The target is a DUF3293 domain-containing protein from Rhodocyclales.

Target sequence: MVKTSELEVAYKATTYRVYLSGGICDLRIGQACEALRCWLETADCEQFSIITAYNPGSQPTDEAINAERQAQLECELLEGNYEPYAGQNVPDSDAWPVEESCFVPDLGPEDACALAEDYGQNAVISGGADGVPHLVWIEASEK

Starting nanobody sequence: QVQLVESGGGLVQPGRSLRLSCAASGYDLYNFIMAWYRQAPGKQRELVASIGLSGHTRYADSVKGRFTISRDNGKNTVYLQMNSLKPEDTAVYYCNVFYLDYWGQGTQVTVSS

All structures and binding effects described here come from computation, not measurement.

## Variant 1: F98N

A change is made to the binder's CDR3: F98N. The predicted outcome for binding is a decline. In the parent sequence, meaning the best design so far, F98 rests against target E76 and has a backbone hydrogen bond with target Q72. With asparagine, the binder cannot be placed reliably on the target. A small polar amide probably cannot replace the broad packing surface of the ring, and F98 stays.

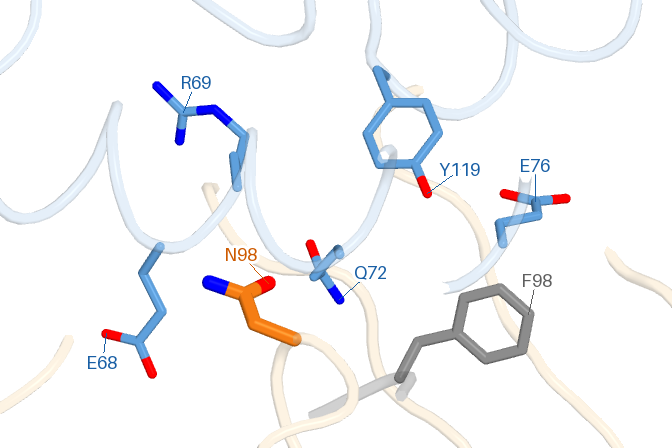
F98N is overlaid on the parent's pose near target E68, R69, Q72, E76 and Y119, with the old side chain gray, the new one orange and target residues blue. Only one of the repeated predictions is pictured each time, with dashes for its possible hydrogen bonds; the description keeps to bonds found in a majority of the models.

## Variant 2: Y99G

The binder is changed by Y99G, and what follows is an impairment of predicted binding. This CDR3 tyrosine lies across the helical target residues C75, E76 and E79. Glycine removes the side chain and frees the backbone, and no convincing complex emerges. Either lost packing or a looser loop could be responsible. The parent sequence stands.

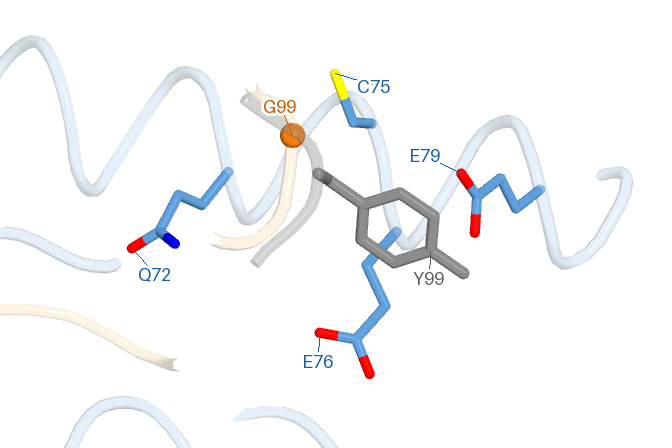
Y99G is shown beside target Q72, C75, E76 and E79.

## Variant 3: L100K

If L100K is tested, it is expected to come out behind the parent sequence. L100, in CDR3, fits against target E68, A71 and Q72. Lysine could in principle pair with the glutamate, but the variant has no dependable binding mode. The site seems to suit leucine's compact, nonpolar shape better than a flexible charged chain, and leucine is retained.

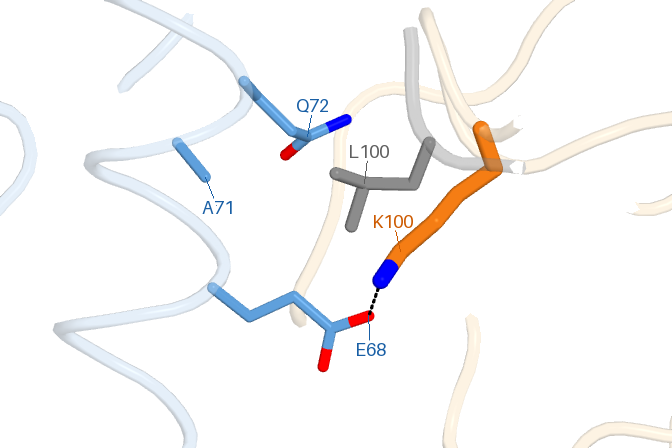
L100K is shown beside target E68, A71 and Q72.

## Variant 4: Y27K

The predicted effect of Y27K on binding, judged against the parent sequence, is a reduction. Y27, in CDR1, both leans on target E68 and hydrogen-bonds to it. With lysine, the binder's placement becomes uncertain, which suggests that an opposite charge does not make up for the ring and its hydroxyl. The substitution is dropped.

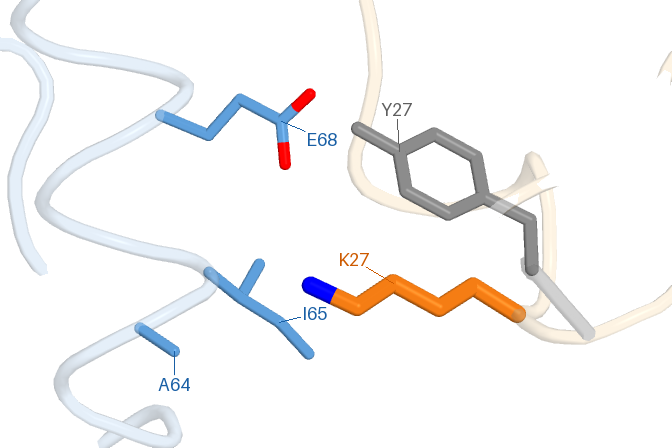
Y27K is overlaid on the parent's pose near target A64, I65 and E68.

## Variant 5: L53Y

A change is made in CDR2: L53Y. The computed outcome for binding is an improvement. Leucine contacts target P56 and Y119 and shares a main-chain hydrogen bond with target D118. Tyrosine preserves all of this and also reaches target G120.

Because glycine has no side chain, a flat ring can lie close to its backbone, which may explain the gain. It comes despite losses elsewhere: binder R58 gives up its salt bridge to target E76, and binder F98 and L100 no longer pack against target E76 and E68, respectively. L53Y enters the parent sequence.

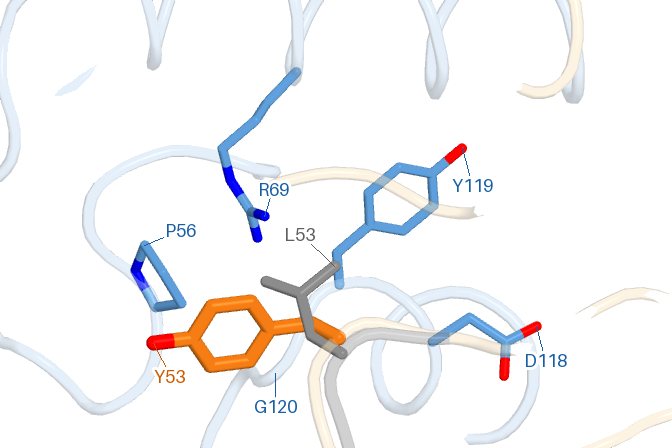
L53Y is shown among target P56, R69, D118, Y119 and G120.

## Variant 6: I33R+H56R+Y99G

The binder is changed by I33R+H56R+Y99G. What follows for predicted binding is a large enhancement. In CDR1, I33 sits against target D118 and Y119; arginine trades that packing for a salt bridge to D118 and keeps the backbone hydrogen bond with target Q72. In CDR2, H56 only grazes target D118 and S141, whereas R56 lies along D118 and forms a salt bridge with target E117. In CDR3, G99 retains just a faint touch on target C75.

Nearby contacts shift too. Binder R58 regains its bridge to target E76 while losing a hydrogen bond to the backbone of target A114. Binder Y53 picks up target R69, binder F98 picks up target C75, and binder L100 leaves target A71.

Long cationic side chains suit this acidic surface and plausibly drive the gain, though neither arginine is tested alone. Y99G, unfavorable by itself earlier, may be outweighed or better tolerated here. All three substitutions are carried forward.

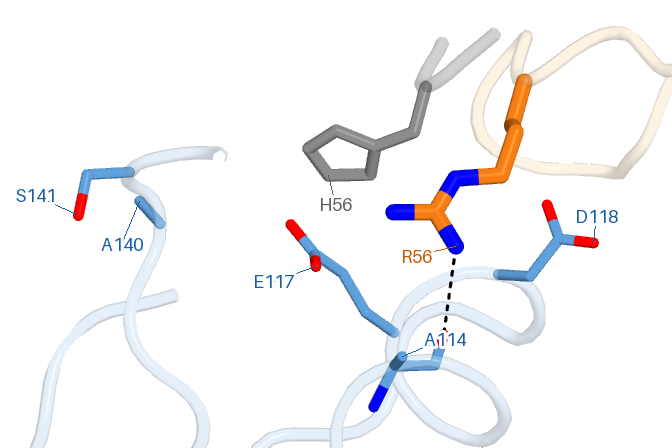
H56R is shown with target A114, E117, D118, A140 and S141.

## Variant 7: L100F

If L100F is tested, it is predicted to fall far behind the parent sequence. Binder L100 now contacts target E68 and Q72, and phenylalanine in its place yields no trustworthy pose. Hydrophobicity alone is apparently insufficient, and the rigid ring may be too bulky against the helix. Taken with L100K, this suggests a preference for leucine's particular size and shape, so L100 remains.

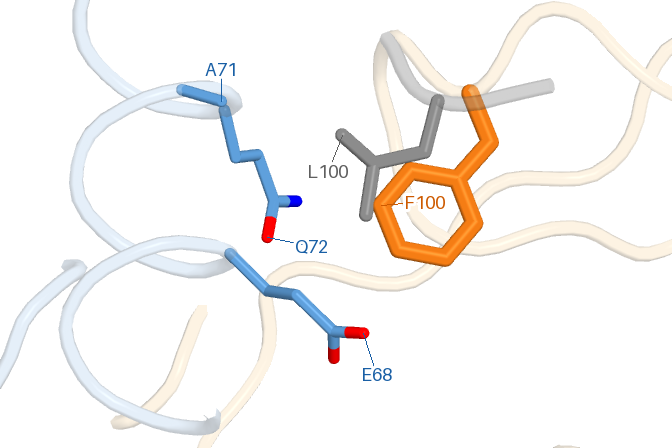
L100F is shown beside target E68, A71 and Q72.

## Variant 8: F98S

The effect of F98S on computed binding, relative to the parent sequence, is a large reduction. Serine keeps the backbone hydrogen bond with target Q72 but loses the ring's packing across target C75, E76 and E79. Binder R33 also exchanges its salt bridge to target D118 for contact with target E76 and a hydrogen bond to target Y119, while binder Y53 loses target R69. The ring thus appears both to cover the helix and to help position neighboring side chains. F98 is kept.

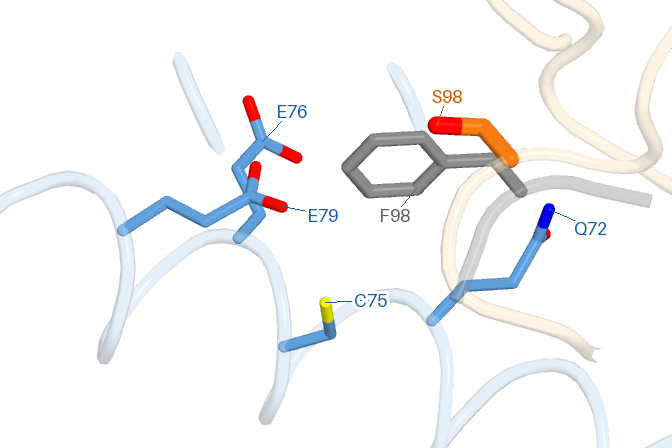
F98S is shown beside target Q72, C75, E76 and E79.

## Variant 9: N31S+S54G+R56Q

A combined change is made to the binder: N31S+S54G+R56Q. The predicted outcome is a steep decline in binding. In the parent sequence, N31 of CDR1 touches target I65 and has a backbone hydrogen bond with target R69. In CDR2, S54 and R56 both rest on target D118, and R56 pairs with target E117.

The variant finds no reliable placement and is set aside. Neutral glutamine cannot make the salt bridge, a plausible cost, but this cannot be separated from the shortening of the other two side chains.

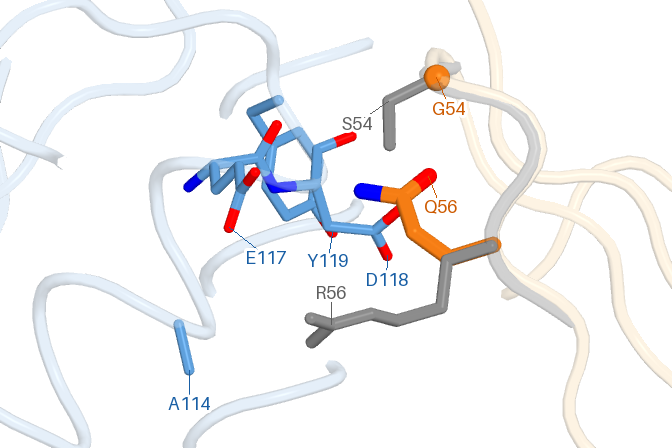
R56Q and S54G are overlaid on the parent's pose near target A114, E117, D118 and Y119.

## Variant 10: G52R

The binder is changed by G52R, and a severe impairment of predicted binding follows. G52, in CDR2, makes only glancing contact with target D118. Arginine might seem a natural partner for that aspartate, yet no credible complex results. There may be no room for a large side chain, or the loop may need glycine's backbone freedom. The parent sequence keeps G52.

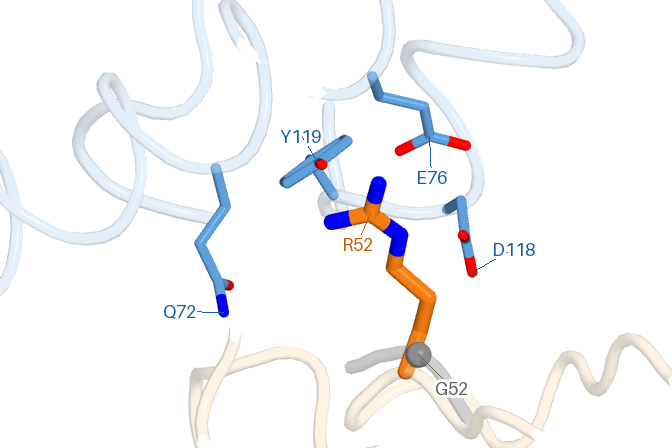
G52R is overlaid on the parent's pose near target Q72, E76, D118 and Y119.

## Variant 11: Y27K+F32L+Y53F

If Y27K+F32L+Y53F is tested, it is expected to come out far behind the parent sequence. Binder K27 makes a salt bridge with target E68, replacing tyrosine's hydrogen bond and packing. F32, in CDR1, spans target I65, E68, R69 and Q72, but leucine reaches only E68 and Q72. Binder F53 keeps target P56 and G120, loses R69 and gains a main-chain hydrogen bond with D118. Binder L100 also loses target Q72.

Thinner packing along the helix seems to cost more than the new polar bonds return, although no single substitution can be blamed. None is retained.

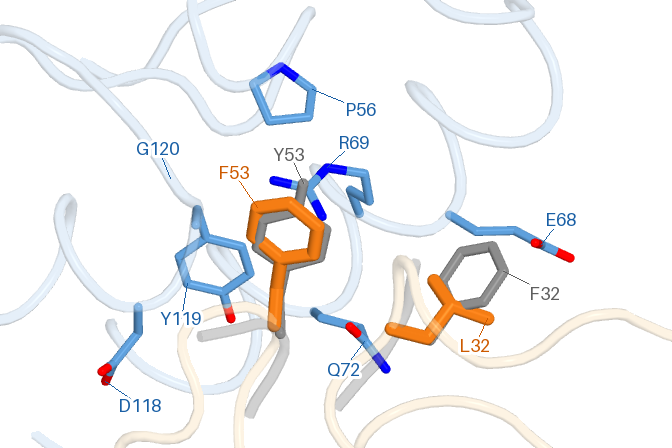
Y53F and F32L are shown with target P56, E68, R69, Q72, D118, Y119 and G120.

## Variant 12: L29I

The predicted effect of L29I on binding, judged against the parent sequence, is an improvement. Neither residue at this CDR1 position makes lasting contact with the target, and elsewhere binder Y53 loses its contact with target R69. The contacts do not explain the gain, though branching closer to the backbone might adjust how the loop sits. L29I joins the parent sequence.

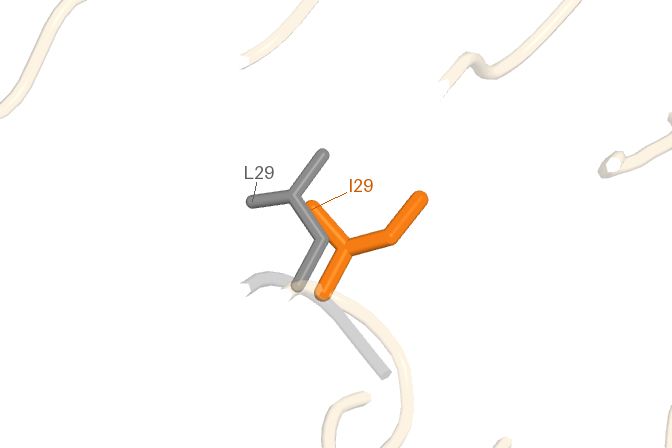
L29I is shown with no target residue close enough to be drawn.

## Variant 13: N31Y+R33K+Y53V

A combined change is made to the binder: N31Y+R33K+Y53V. The computed outcome for binding is a sharp decline. In the parent sequence, N31 meets target I65 and R69. Binder R33 now bridges both target E76 and D118, and binder Y53 covers target P56, Y119 and G120.

The variant's bound arrangement is uncertain, so any cause is conjecture. Lysine may not span two carboxylates as arginine's broad guanidinium can, valine offers less surface than tyrosine, and a ring at position 31 may crowd the helix. The parent sequence is unchanged.

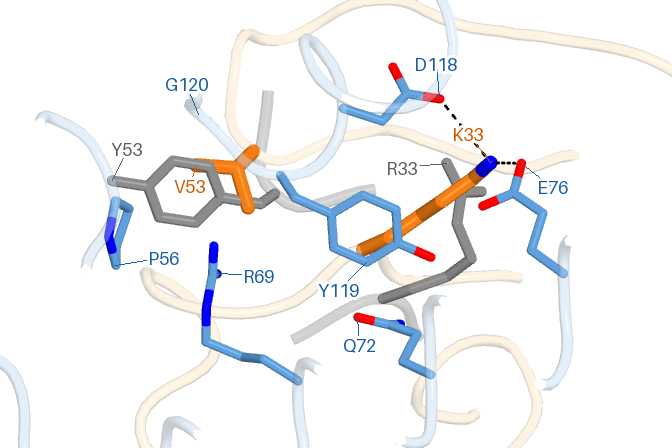
R33K and Y53V are shown with target P56, R69, Q72, E76, D118, Y119 and G120.

## Variant 14: F98N

The binder is changed by F98N, this time in the current parent sequence. What follows is a large impairment of predicted binding. Binder F98 here covers target C75, E76 and E79, and asparagine again leaves the complex poorly defined. Together with F98S, this suggests that small polar residues cannot stand in for the ring, which is retained.

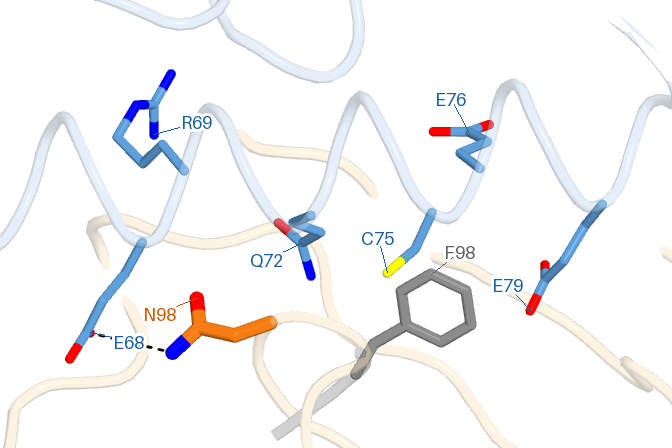
F98N is shown with target E68, R69, Q72, C75, E76 and E79.

## Variant 15: S54R

If S54R is tested, it is expected to come out ahead of the parent sequence. S54, in CDR2, touches and hydrogen-bonds to target D118. Arginine holds that residue through backbone hydrogen bonds and extends its packing to target G120. Binder Y53 gains contact with target D118, while binder R56 leaves its salt bridge with target E117 to lie against target A114 and hydrogen-bond to its backbone.

R54 makes no salt bridge, so the benefit may come more from a closer fit of CDR2 than from direct charge pairing. The substitution is kept.

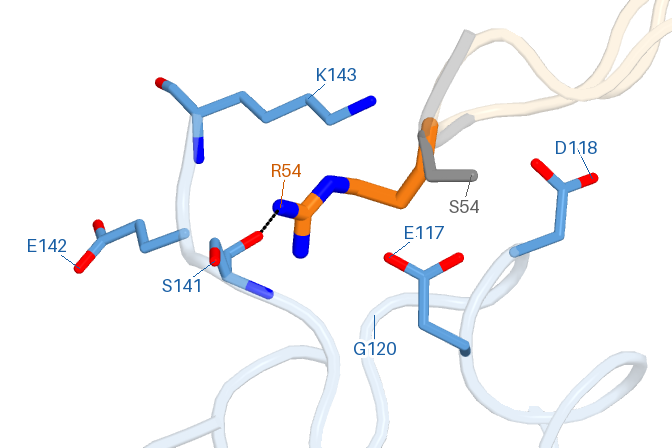
S54R is shown with target E117, D118, G120, S141, E142 and K143.

## What the predictions favor

The best design overall carries L29I+I33R+L53Y+S54R+H56R+Y99G and is predicted to bind far better than the starting nanobody, with a confidently modelled interface.

Final sequence: QVQLVESGGGLVQPGRSLRLSCAASGYDIYNFRMAWYRQAPGKQRELVASIGYRGRTRYADSVKGRFTISRDNGKNTVYLQMNSLKPEDTAVYYCNVFGLDYWGQGTQVTVSS

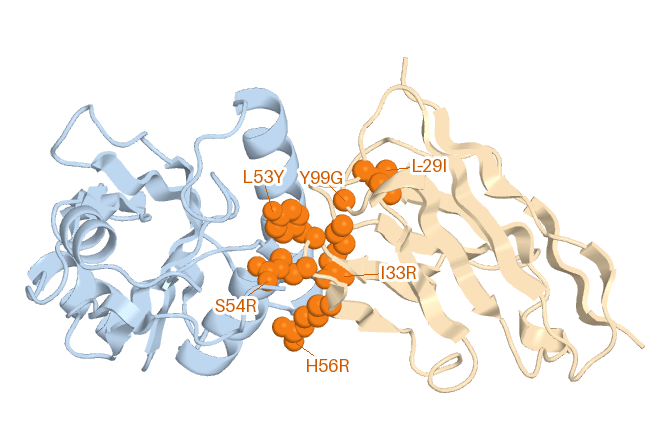
The final complex is shown with the target pale blue, the binder pale orange and the side chains that differ from the start as orange spheres.

Along the target's helical surface from I65 to E79, the predictions favor aromatic and nonpolar packing despite the many charges there. Binder F32 and F98 supply broad rings, L100 supplies a compact aliphatic chain, and Y27 and Y102 hydrogen-bond to target E68. Backbone hydrogen bonds link binder N31 to target R69, and binder R33 and F98 to target Q72.

Around target E76 and D118, they favor well-placed arginines: binder R33 and R58 make salt bridges, while R54 and R56 contribute packing and hydrogen bonds. Tyrosine at binder position 53 suits the patch formed by target P56, Y119 and G120. Isoleucine is preferred to leucine at binder position 29 without steady contact, and glycine at 99 is supported only alongside R33 and R56.

The predictions disfavor small polar residues at binder position 98, lysine or phenylalanine at 100, lysine at 27 and arginine at 52. A nearby acidic residue is not enough to justify a positive charge, which appears to help only where the side chain fits and the packing of binder Y27, F98 and L100 is preserved.